The target was the UPF0235 protein BHW56_01470 from Alphaproteobacteria, or possibly one domain of it.

Target sequence: MFYDTVAEGYVLRIRVTPNASKCGVSGTFSDSIGAVFLKISLISVPEKGKANQELIKYLAKTLHENKGSFSLLSGETDRCKKIFLQTAHSPETEEKLRQMEKMS

Its site consisted of strand residues D4, T5, V11, R13, A35, S71, L72, L73, S74, K82 and F84, together with loop residues V6, E8, S32 and I33. This surface mixed hydrophobic side chains with small polar groups and charges of both signs.

The starting binder was a 77-residue minibinder with this sequence: NLSGYSKEERRFIILAYVDFKEALRLLSQLIKTDPEARKLYAEIRESLADLEAGKLTYDEIKKKYEKYKKEVEKILQ

Structure prediction before any mutation:
């Protein structure tokens, strides 16, 4: 599962693929130690900060959350990123997260 | 409750919490057959409990995070 529930919201494991022809979920990725990431293709170039801004915009739209609710915990310049979503826990948000694994 | 920490400290504490839980999940597959994994699992489990109980300072959390990151990578490669 690519996300964890924490006290103030959720932490998402995302692997980005920049320079794609379209923006969206493109599957899952397991790293060498078995951690699961949601793969997201981004149109923007892998320029510093551009991919991160596009990623947050996509997540905010897809999850119906404010962009300001998202912050980067790790992976500023790495394709594998951990994103914190600060929001109240809800079954609706958790269902949207589970459905994202099926988008491709 | 993270109200006593700066915004940057809170972000790191959240990261450490998630990574400790993930490490426990991954190591749990090895604890029956690998004594080093069993020992590290117990250490991380105790640290996670201390973190949840608010018993660790920010500096202690940073030190434990870097230590466990290296040890987990060695075991799981």
């Amino acid at each position: 599962m690519f996300y964890d529930t924490v006290a103030e919201g959720y932490v998402l494991r995302i692997r980005v693929t920049p320079n794609a022809s379209k923006c969206g979920v493109s599957g899952t990725f397991s790293d060498s130690i078995g951690a699961v990431f949601l793969k997201i293709s981004l149109i923007s170039v892998p320029e510093k900060g551009k991919a991160n801004q596009e990623l947050i915009k996509y997540l905010a739209k897809t999850l119906h959350e404010n962009k300001g609710s998202f912050s980067l915990l790790s992976g500023e310049t790495d394709r594998c990123k951990k994103i914190f979503l600060q929001t109240a826990h809800s079954p609706e948000t958790e269902e949207k997260l589970r459905q994202m694994e099926k988008m491709s | 409750n993270l109200s006593g920490y700066s915004k940057e400290e809170r972000r790191f504490i959240i990261l450490a919490y998630v990574d400790f839980k993930e490490a426990l999940r991954l190591l749990s597959q090895l604890i029956k057959t690998d004594p080093e994994a069993r020992k590290l699992y117990a250490e991380i489990r105790e640290s996670l409990a201390d973190l949840e109980a608010g018993k660790l300072t920010y500096d202690e959390i940073k030190k434990k995070y870097e230590k466990y990151k290296k040890e987990v990578e060695k075991i799981l490669q």

It met the target mainly through its first helix. Binder R11 lay against target L73, L15 against L73 and S74, I14 against F84, Y17 against V6, and V18 against V11. Binder D19 formed a salt bridge with target K82, and R25 hydrogen-bonded to the backbone of target G34. Binder L26 and, from the third helix, L76 both rested on target I33.

All structures here were computed, and every verdict on binding was a prediction from a modeled interface, not a measurement. Each trial mutated the baseline, meaning the best design up to that point.

## Trial 1: position 76

L76->A was predicted to improve on the starting binder. The leucine, near the end of the third helix, had packed against target I33, whereas alanine only grazed it. Elsewhere, binder R25 moved near the like-charged target R13. Neither change explained the gain, although a smaller side chain may have let the binder settle more comfortably around I33. The mutation entered the baseline.

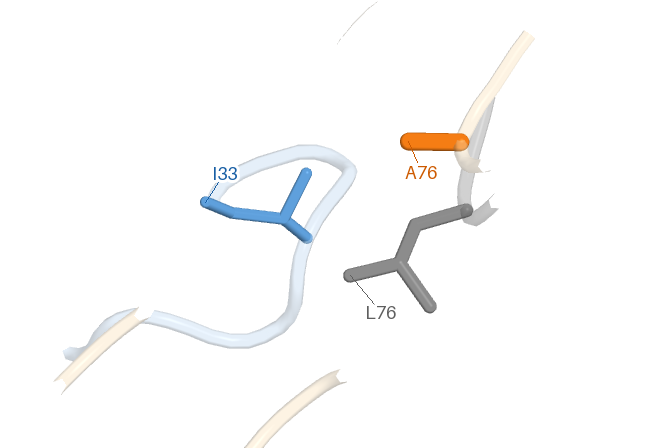
L76->A beside target I33, with the old side chain in gray, the new one in orange and target residues in blue. Only one of the repeated predictions is pictured each time, with dashes for its possible hydrogen bonds; only those that persist from model to model count as bonds in the text.

## Trial 2: position 11

Engineered into the baseline, R11->S preserved predicted binding. The long arginine side chain had lain against target L73, while the short serine made only glancing contact with S71 and L73. That packing therefore seemed to contribute little. With nothing gained, the baseline kept R11.

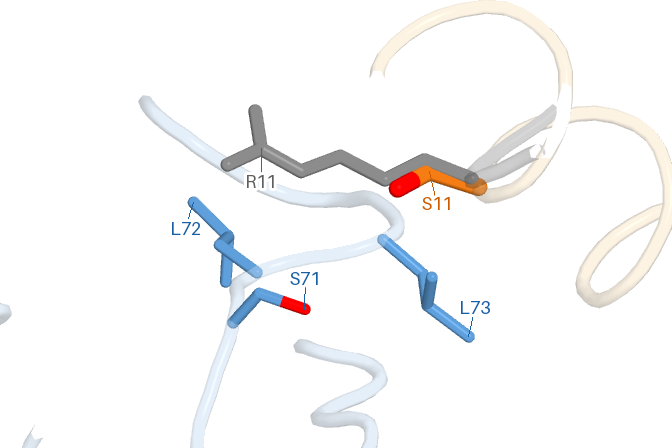
R11->S with target S71, L72 and L73.

## Trial 3: position 15

The modeled outcome of L15->N was a less stable complex. Leucine had covered target L73 and S74; asparagine instead leaned on target K82 and hydrogen-bonded to it. Binder E22 lost its salt bridge to that lysine, while R25 left target R13 and regained its bond to the G34 backbone. The new polar contacts apparently could not repay the lost hydrophobic packing and salt bridge, and L15 stayed.

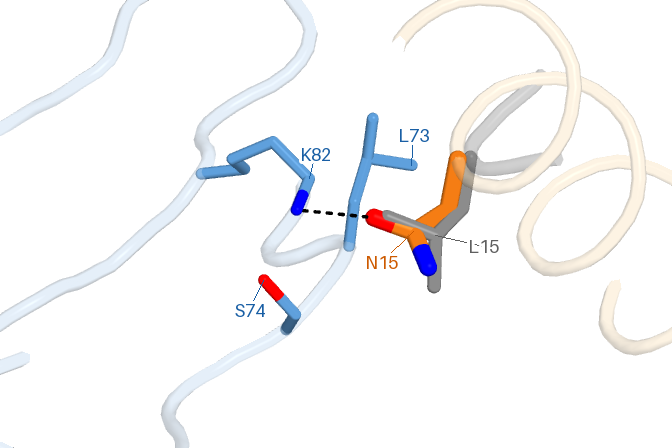
L15->N with target L73, S74 and K82.

## Trial 4: position 29

Q29->K brought no predicted change from the baseline. Neither glutamine nor lysine made a lasting contact with the target from this part of the first helix, so the added positive charge had no evident partner. The mutation was not kept.

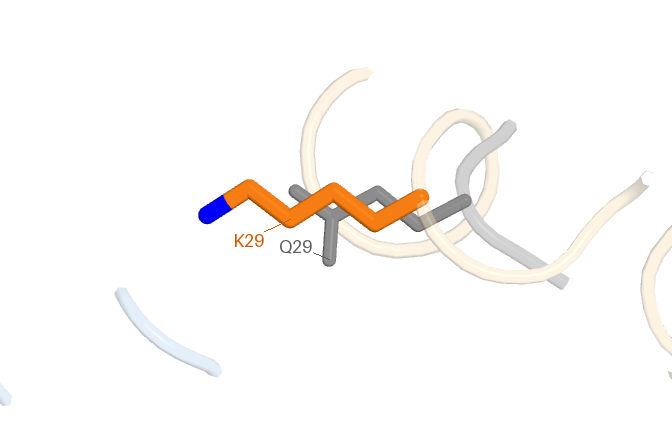
Q29->K, with no target residue near enough to be drawn.

## Trial 5: positions 11 and 15

Introduced together, R11->Q/L15->D greatly loosened predicted binding. Both original residues had packed on target L73, but the mutant could not be placed reliably on the target, so its contacts were unknown. Because position 11 had tolerated serine, suspicion fell on the aspartate: a charged group is costly to bury against leucine. This trial did not separate the mutations, and both were discarded.

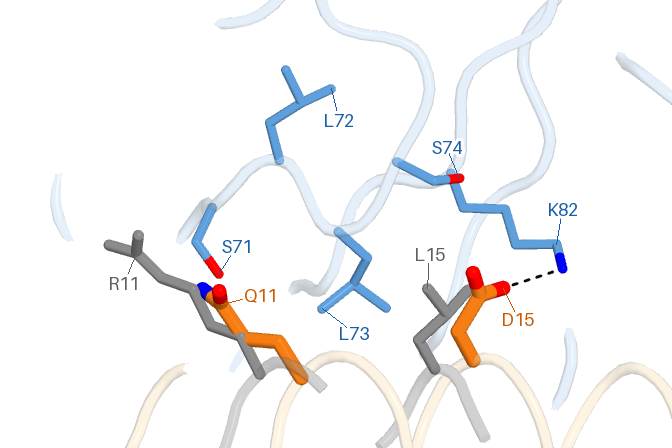
R11->Q/L15->D with target S71, L72, L73, S74 and K82.

## Trial 6: position 18

V18->I left the modeled complex about as stable as before. Valine had packed on target V11, and the slightly larger isoleucine also reached D4, V6 and K82. Some of these new neighbors were charged and perhaps offered little to a hydrocarbon side chain. Touching more of the target did not in itself improve the design, and V18 remained.

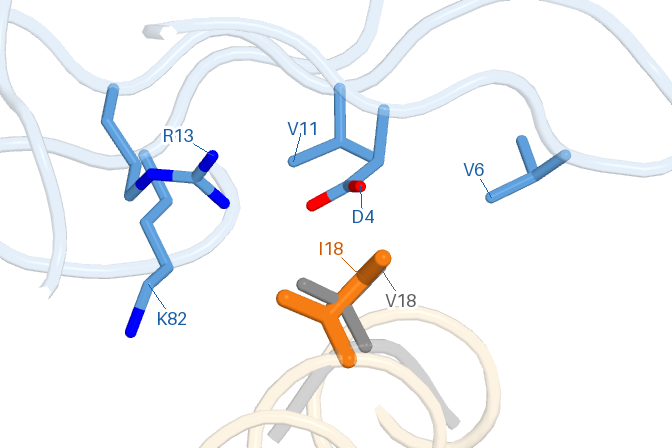
V18->I with target D4, V6, V11, R13 and K82.

## Trial 7: positions 14 and 26

I14->V/L26->N was a large predicted regression from the baseline. Binder position 14 still touched target F84, and position 26 still touched I33, but valine offered less hydrophobic surface and asparagine set a polar amide against a nonpolar side chain. Binder E22 also came near the like-charged target D31. Any of these effects could have contributed, and the pair was dropped.

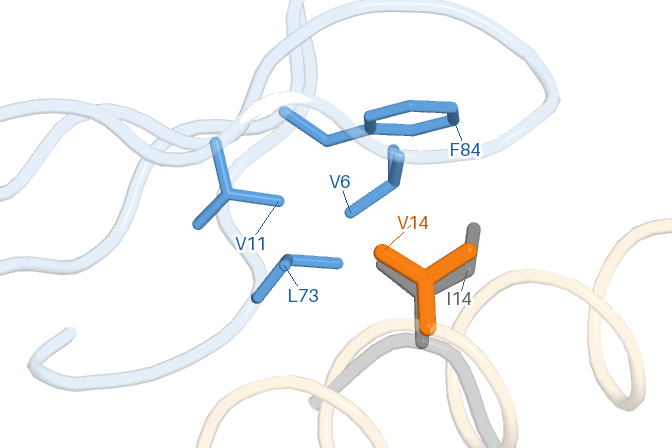
The I14->V mutation of this pair, with target V6, V11, L73 and F84.

## Trial 8: position 26

Built into the baseline, L26->F greatly tightened predicted binding. The partner was still target I33, so the gain probably lay in the quality of the packing. A broad aromatic ring can cover more of an isoleucine and shield it from water better than leucine can. This mutation was made alone and could take the credit. F26 joined A76 in the baseline.

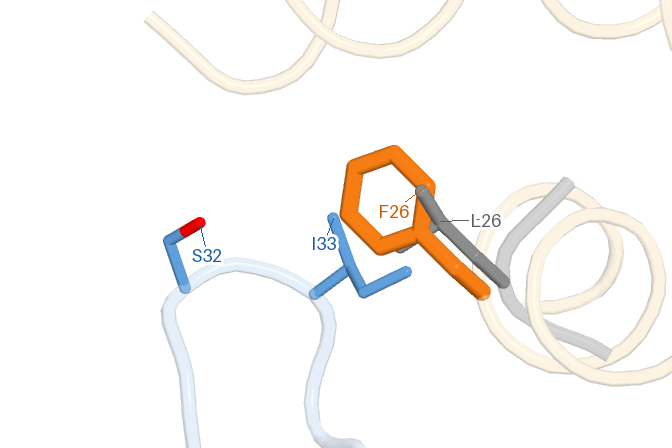
L26->F with target S32 and I33.

## Trial 9: position 6

The computed stability of the complex was essentially unchanged by S6->T. This binder residue sat in the loop before the first helix, where neither serine nor threonine consistently reached the target. The extra methyl group had no obvious work to do, and S6 was retained.

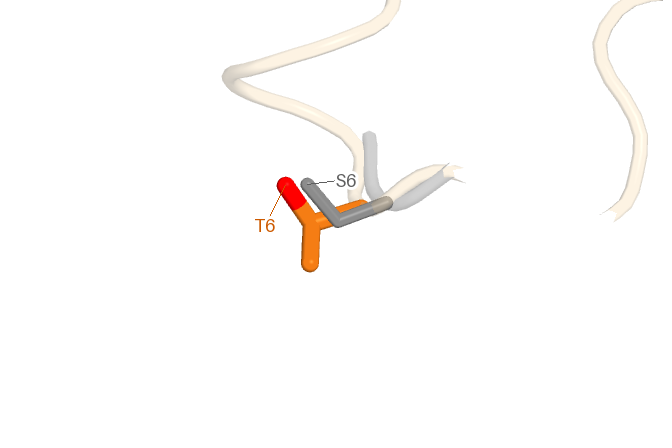
S6->T, with no target residue within drawing range.

## Trial 10: positions 11 and 15

R11->P/L15->F was predicted to fall far below the baseline. Proline scarcely reached target L73, and phenylalanine lay on S74 and K82, giving up the leucine's contact with L73. Proline also lacks a backbone amide hydrogen and may have disturbed the first helix. The loss could have come from the helix, the displaced packing or both, and neither mutation was kept.

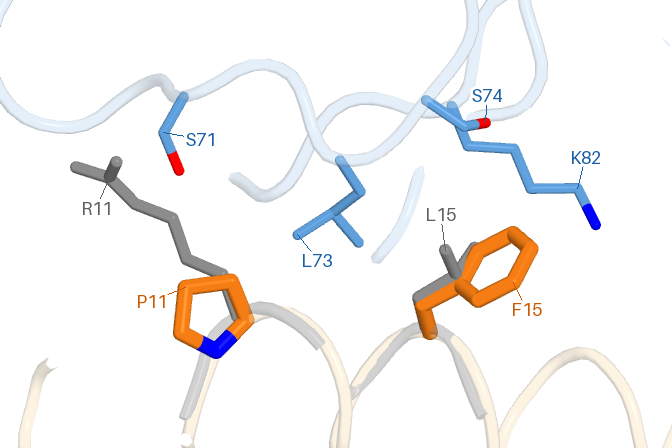
R11->P/L15->F with target S71, L73, S74 and K82.

## Trial 11: positions 2 and 11

Added to the baseline, L2->I/R11->K maintained predicted binding. Binder position 2, in the opening loop, made no persistent target contact with either side chain. Lysine at position 11 lay on target L73 as arginine had, conserving both the charge and a long aliphatic stem. The baseline stayed as it was.

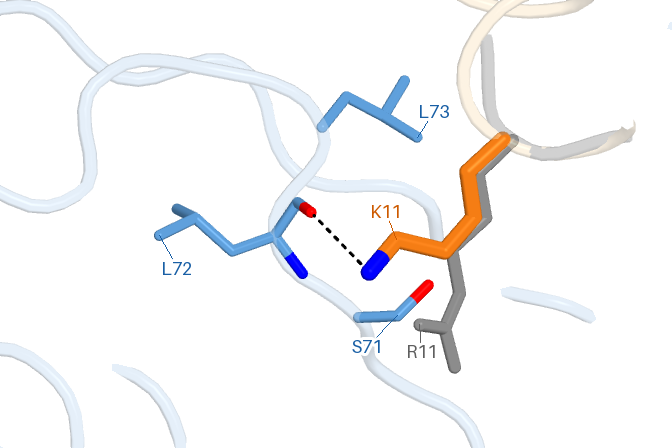
The R11->K mutation of this pair, with target S71, L72 and L73.

## Trial 12: position 26

F26->Y made no appreciable difference to the modeled stability of the complex. Tyrosine packed on target I33 just as phenylalanine had. This suggested that the shared aromatic ring did the work, while the hydroxyl group neither helped nor interfered. F26 was carried forward.

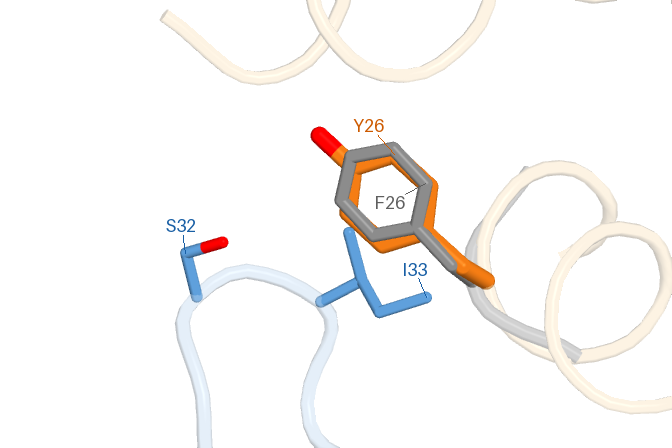
F26->Y with target S32 and I33.

## Trial 13: positions 15 and 25

L15->I/R25->M marked a large predicted step back. Isoleucine kept the contact with target L73 but lost S74, perhaps because it branches closer to the backbone than leucine. Binder R25 had by now been forming a salt bridge with target D4, close to the like-charged R13; methionine packed on G34 instead. New contacts from binder L2 to target A7 and from R11 to the L72 backbone did not rescue the design. The blame could not be divided, and both mutations were rejected.

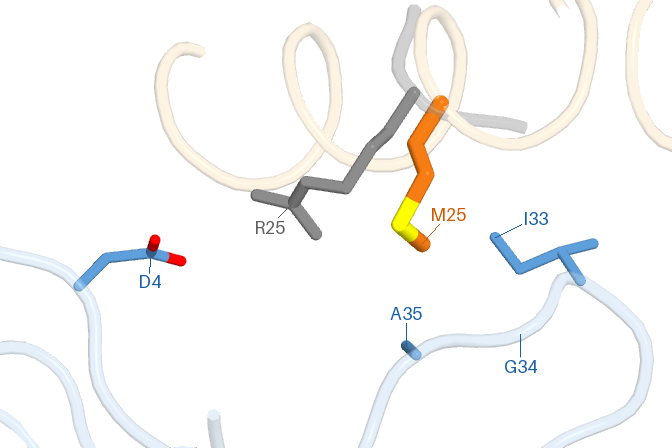
The R25->M mutation of this pair, with target D4, I33, G34 and A35.

## Trial 14: positions 10 and 19

In combination, R10->Q/D19->N strengthened predicted binding. Binder position 10 had no stable target contact before or after. At position 19, a hydrogen bond to target K82 replaced the salt bridge. A neutral amide costs less to remove from water than a carboxylate, which may have helped, but neither mutation was tested alone and the contacts did not settle the cause. Both entered the baseline.

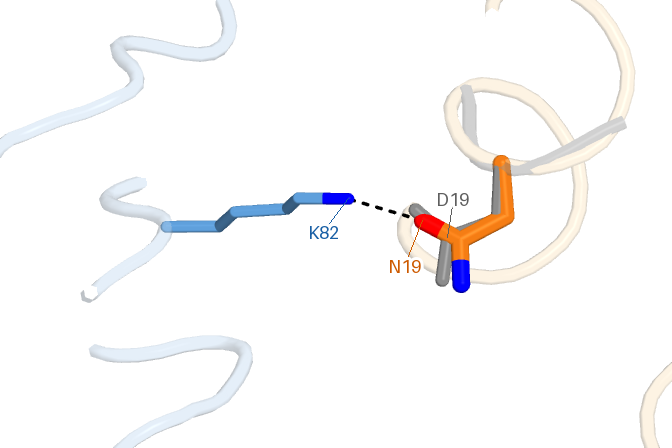
The D19->N mutation of this pair, with target K82.

## Trial 15: positions 18 and 22

V18->I/E22->F severely destabilized the modeled complex, and no dependable binding arrangement emerged. In the baseline, V18 packed on target V11, while E22 rested on A35 and formed salt bridges with R13 and K82 despite lying near the acidic D4. Since V18->I had been harmless on an earlier baseline, the likelier cause was replacing that glutamate with a bulky, uncharged ring. The pair was discarded.

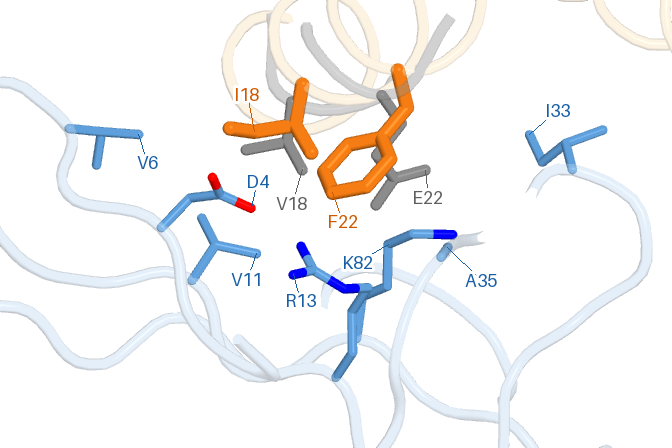
V18->I/E22->F with target D4, V6, V11, R13, I33, A35 and K82.

## Trial 16: position 22

E22->R was predicted to be far worse than the baseline. Arginine formed a salt bridge with target D4, but gave up those with R13 and K82 and placed a positive charge beside R13. Binder R25 lost its own bridge to D4 and left R13, and I14 slipped off target L73. New packing of binder V18 on D4 and A76 on S32 did not compensate. This spot appeared to need a negative charge for the target's basic residues, so E22 stayed.

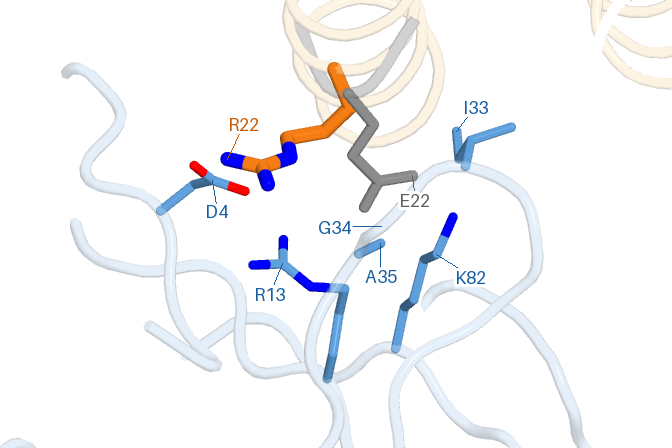
E22->R with target D4, R13, I33, G34, A35 and K82.

## Trial 17: positions 15 and 19

Placed in the baseline, L15->K/N19->K sharply weakened predicted binding. The mutant had no reliable position on the target, so its contacts could not be read. Leucine had packed on target L73 and S74, and asparagine had hydrogen-bonded to K82. The lysines plausibly spoiled the hydrophobic fit and repelled K82, and neither was kept.

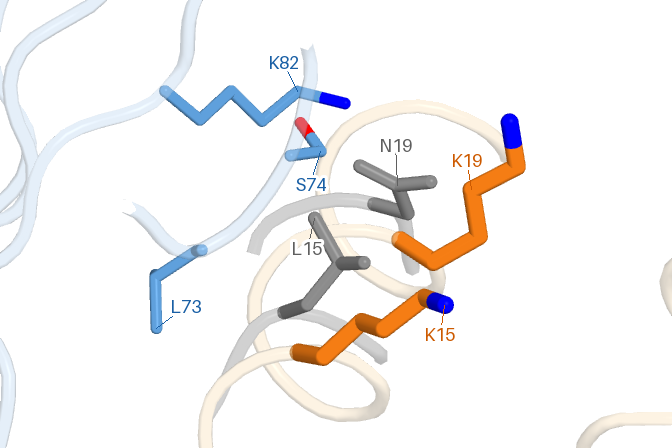
L15->K/N19->K with target L73, S74 and K82.

## Trial 18: position 15

On its own, L15->K destabilized the modeled complex. Lysine still packed on target L73, presumably through its aliphatic stem, but lost S74 and brought a charge to a spot that leucine had suited. The drop was smaller than in the previous trial, implying that N19->K had added to the damage there. L15 remained.

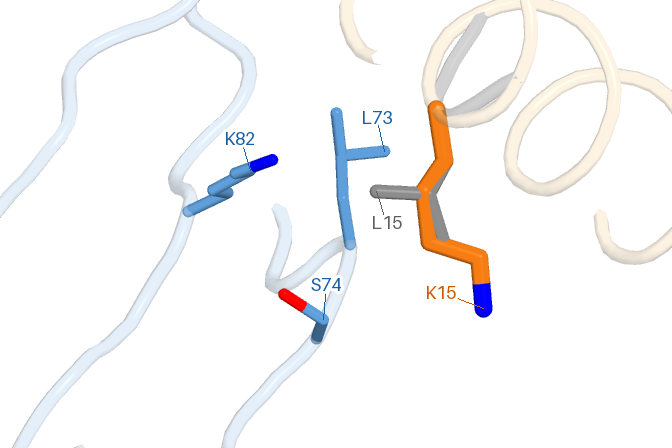
L15->K with target L73, S74 and K82.

## Trial 19: position 25

R25->Q was predicted to match the baseline. Glutamine held no regular target contact, losing both the salt bridge with D4 and the unfavorable closeness to R13, effects that may have canceled. Binder I14 also lost contact with target L73. This tolerance hinted that L15->I had been the costlier change in trial 13, although methionine at position 25 was never tested alone. The baseline kept R25.

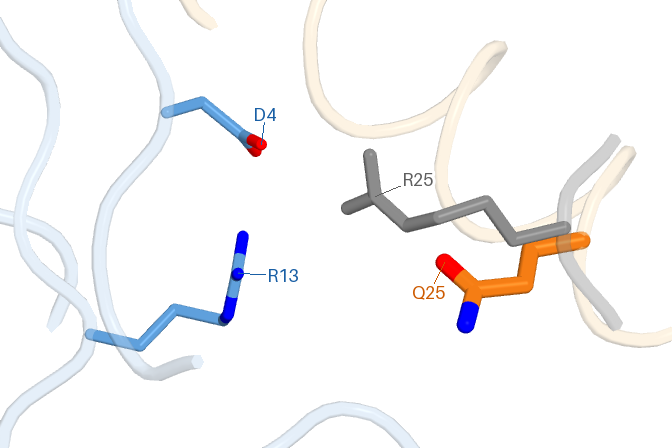
R25->Q with target D4 and R13.

## The resulting design

The best design was the baseline set in trial 14, carrying R10->Q/D19->N/L26->F/L76->A. It was predicted to bind far better than the starting binder, and its interface was modeled with confidence.

Final sequence: NLSGYSKEEQRFIILAYVNFKEALRFLSQLIKTDPEARKLYAEIRESLADLEAGKLTYDEIKKKYEKYKKEVEKIAQ

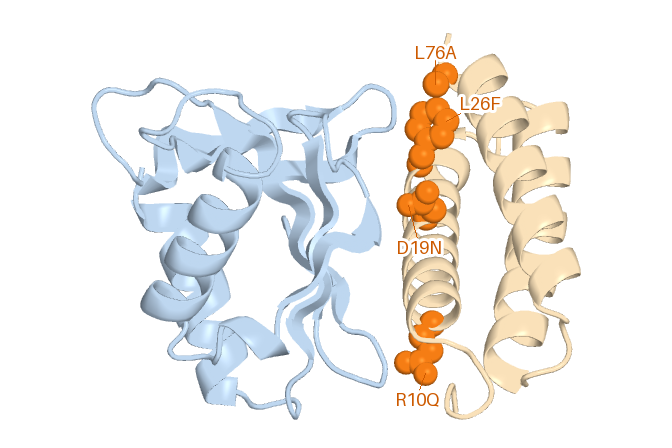
The whole final complex, with the target in pale blue, the binder in pale orange and side chains that differ from the start as orange spheres.

## What the target wanted

The predictions favored an interface carried by the binder's first helix, with I14 on target V6, L73 and F84, Y17 on V6, and valine or isoleucine at position 18 on V11. Leucine was preferred at position 15, spanning target L73 and S74; every design that replaced it fared worse. Position 26 did best with phenylalanine or tyrosine against target I33. Binder V72 also packed on I33, and alanine was favored over leucine at nearby position 76.

Among the polar positions, the predictions favored glutamate at 22, facing target R13 and K82. Asparagine at 19 bonded to K82, though its benefit was seen only alongside Q10. Positions 11 and 25 were more forgiving, and the substitutions tried at 2, 6 and 29 made no difference.

The clearest things to avoid were polar or charged residues at position 15 and a positive charge at 22. Paired mutations also cast suspicion on proline at 11, lysine at 19, an aromatic ring at 22, and valine at 14 combined with asparagine at 26.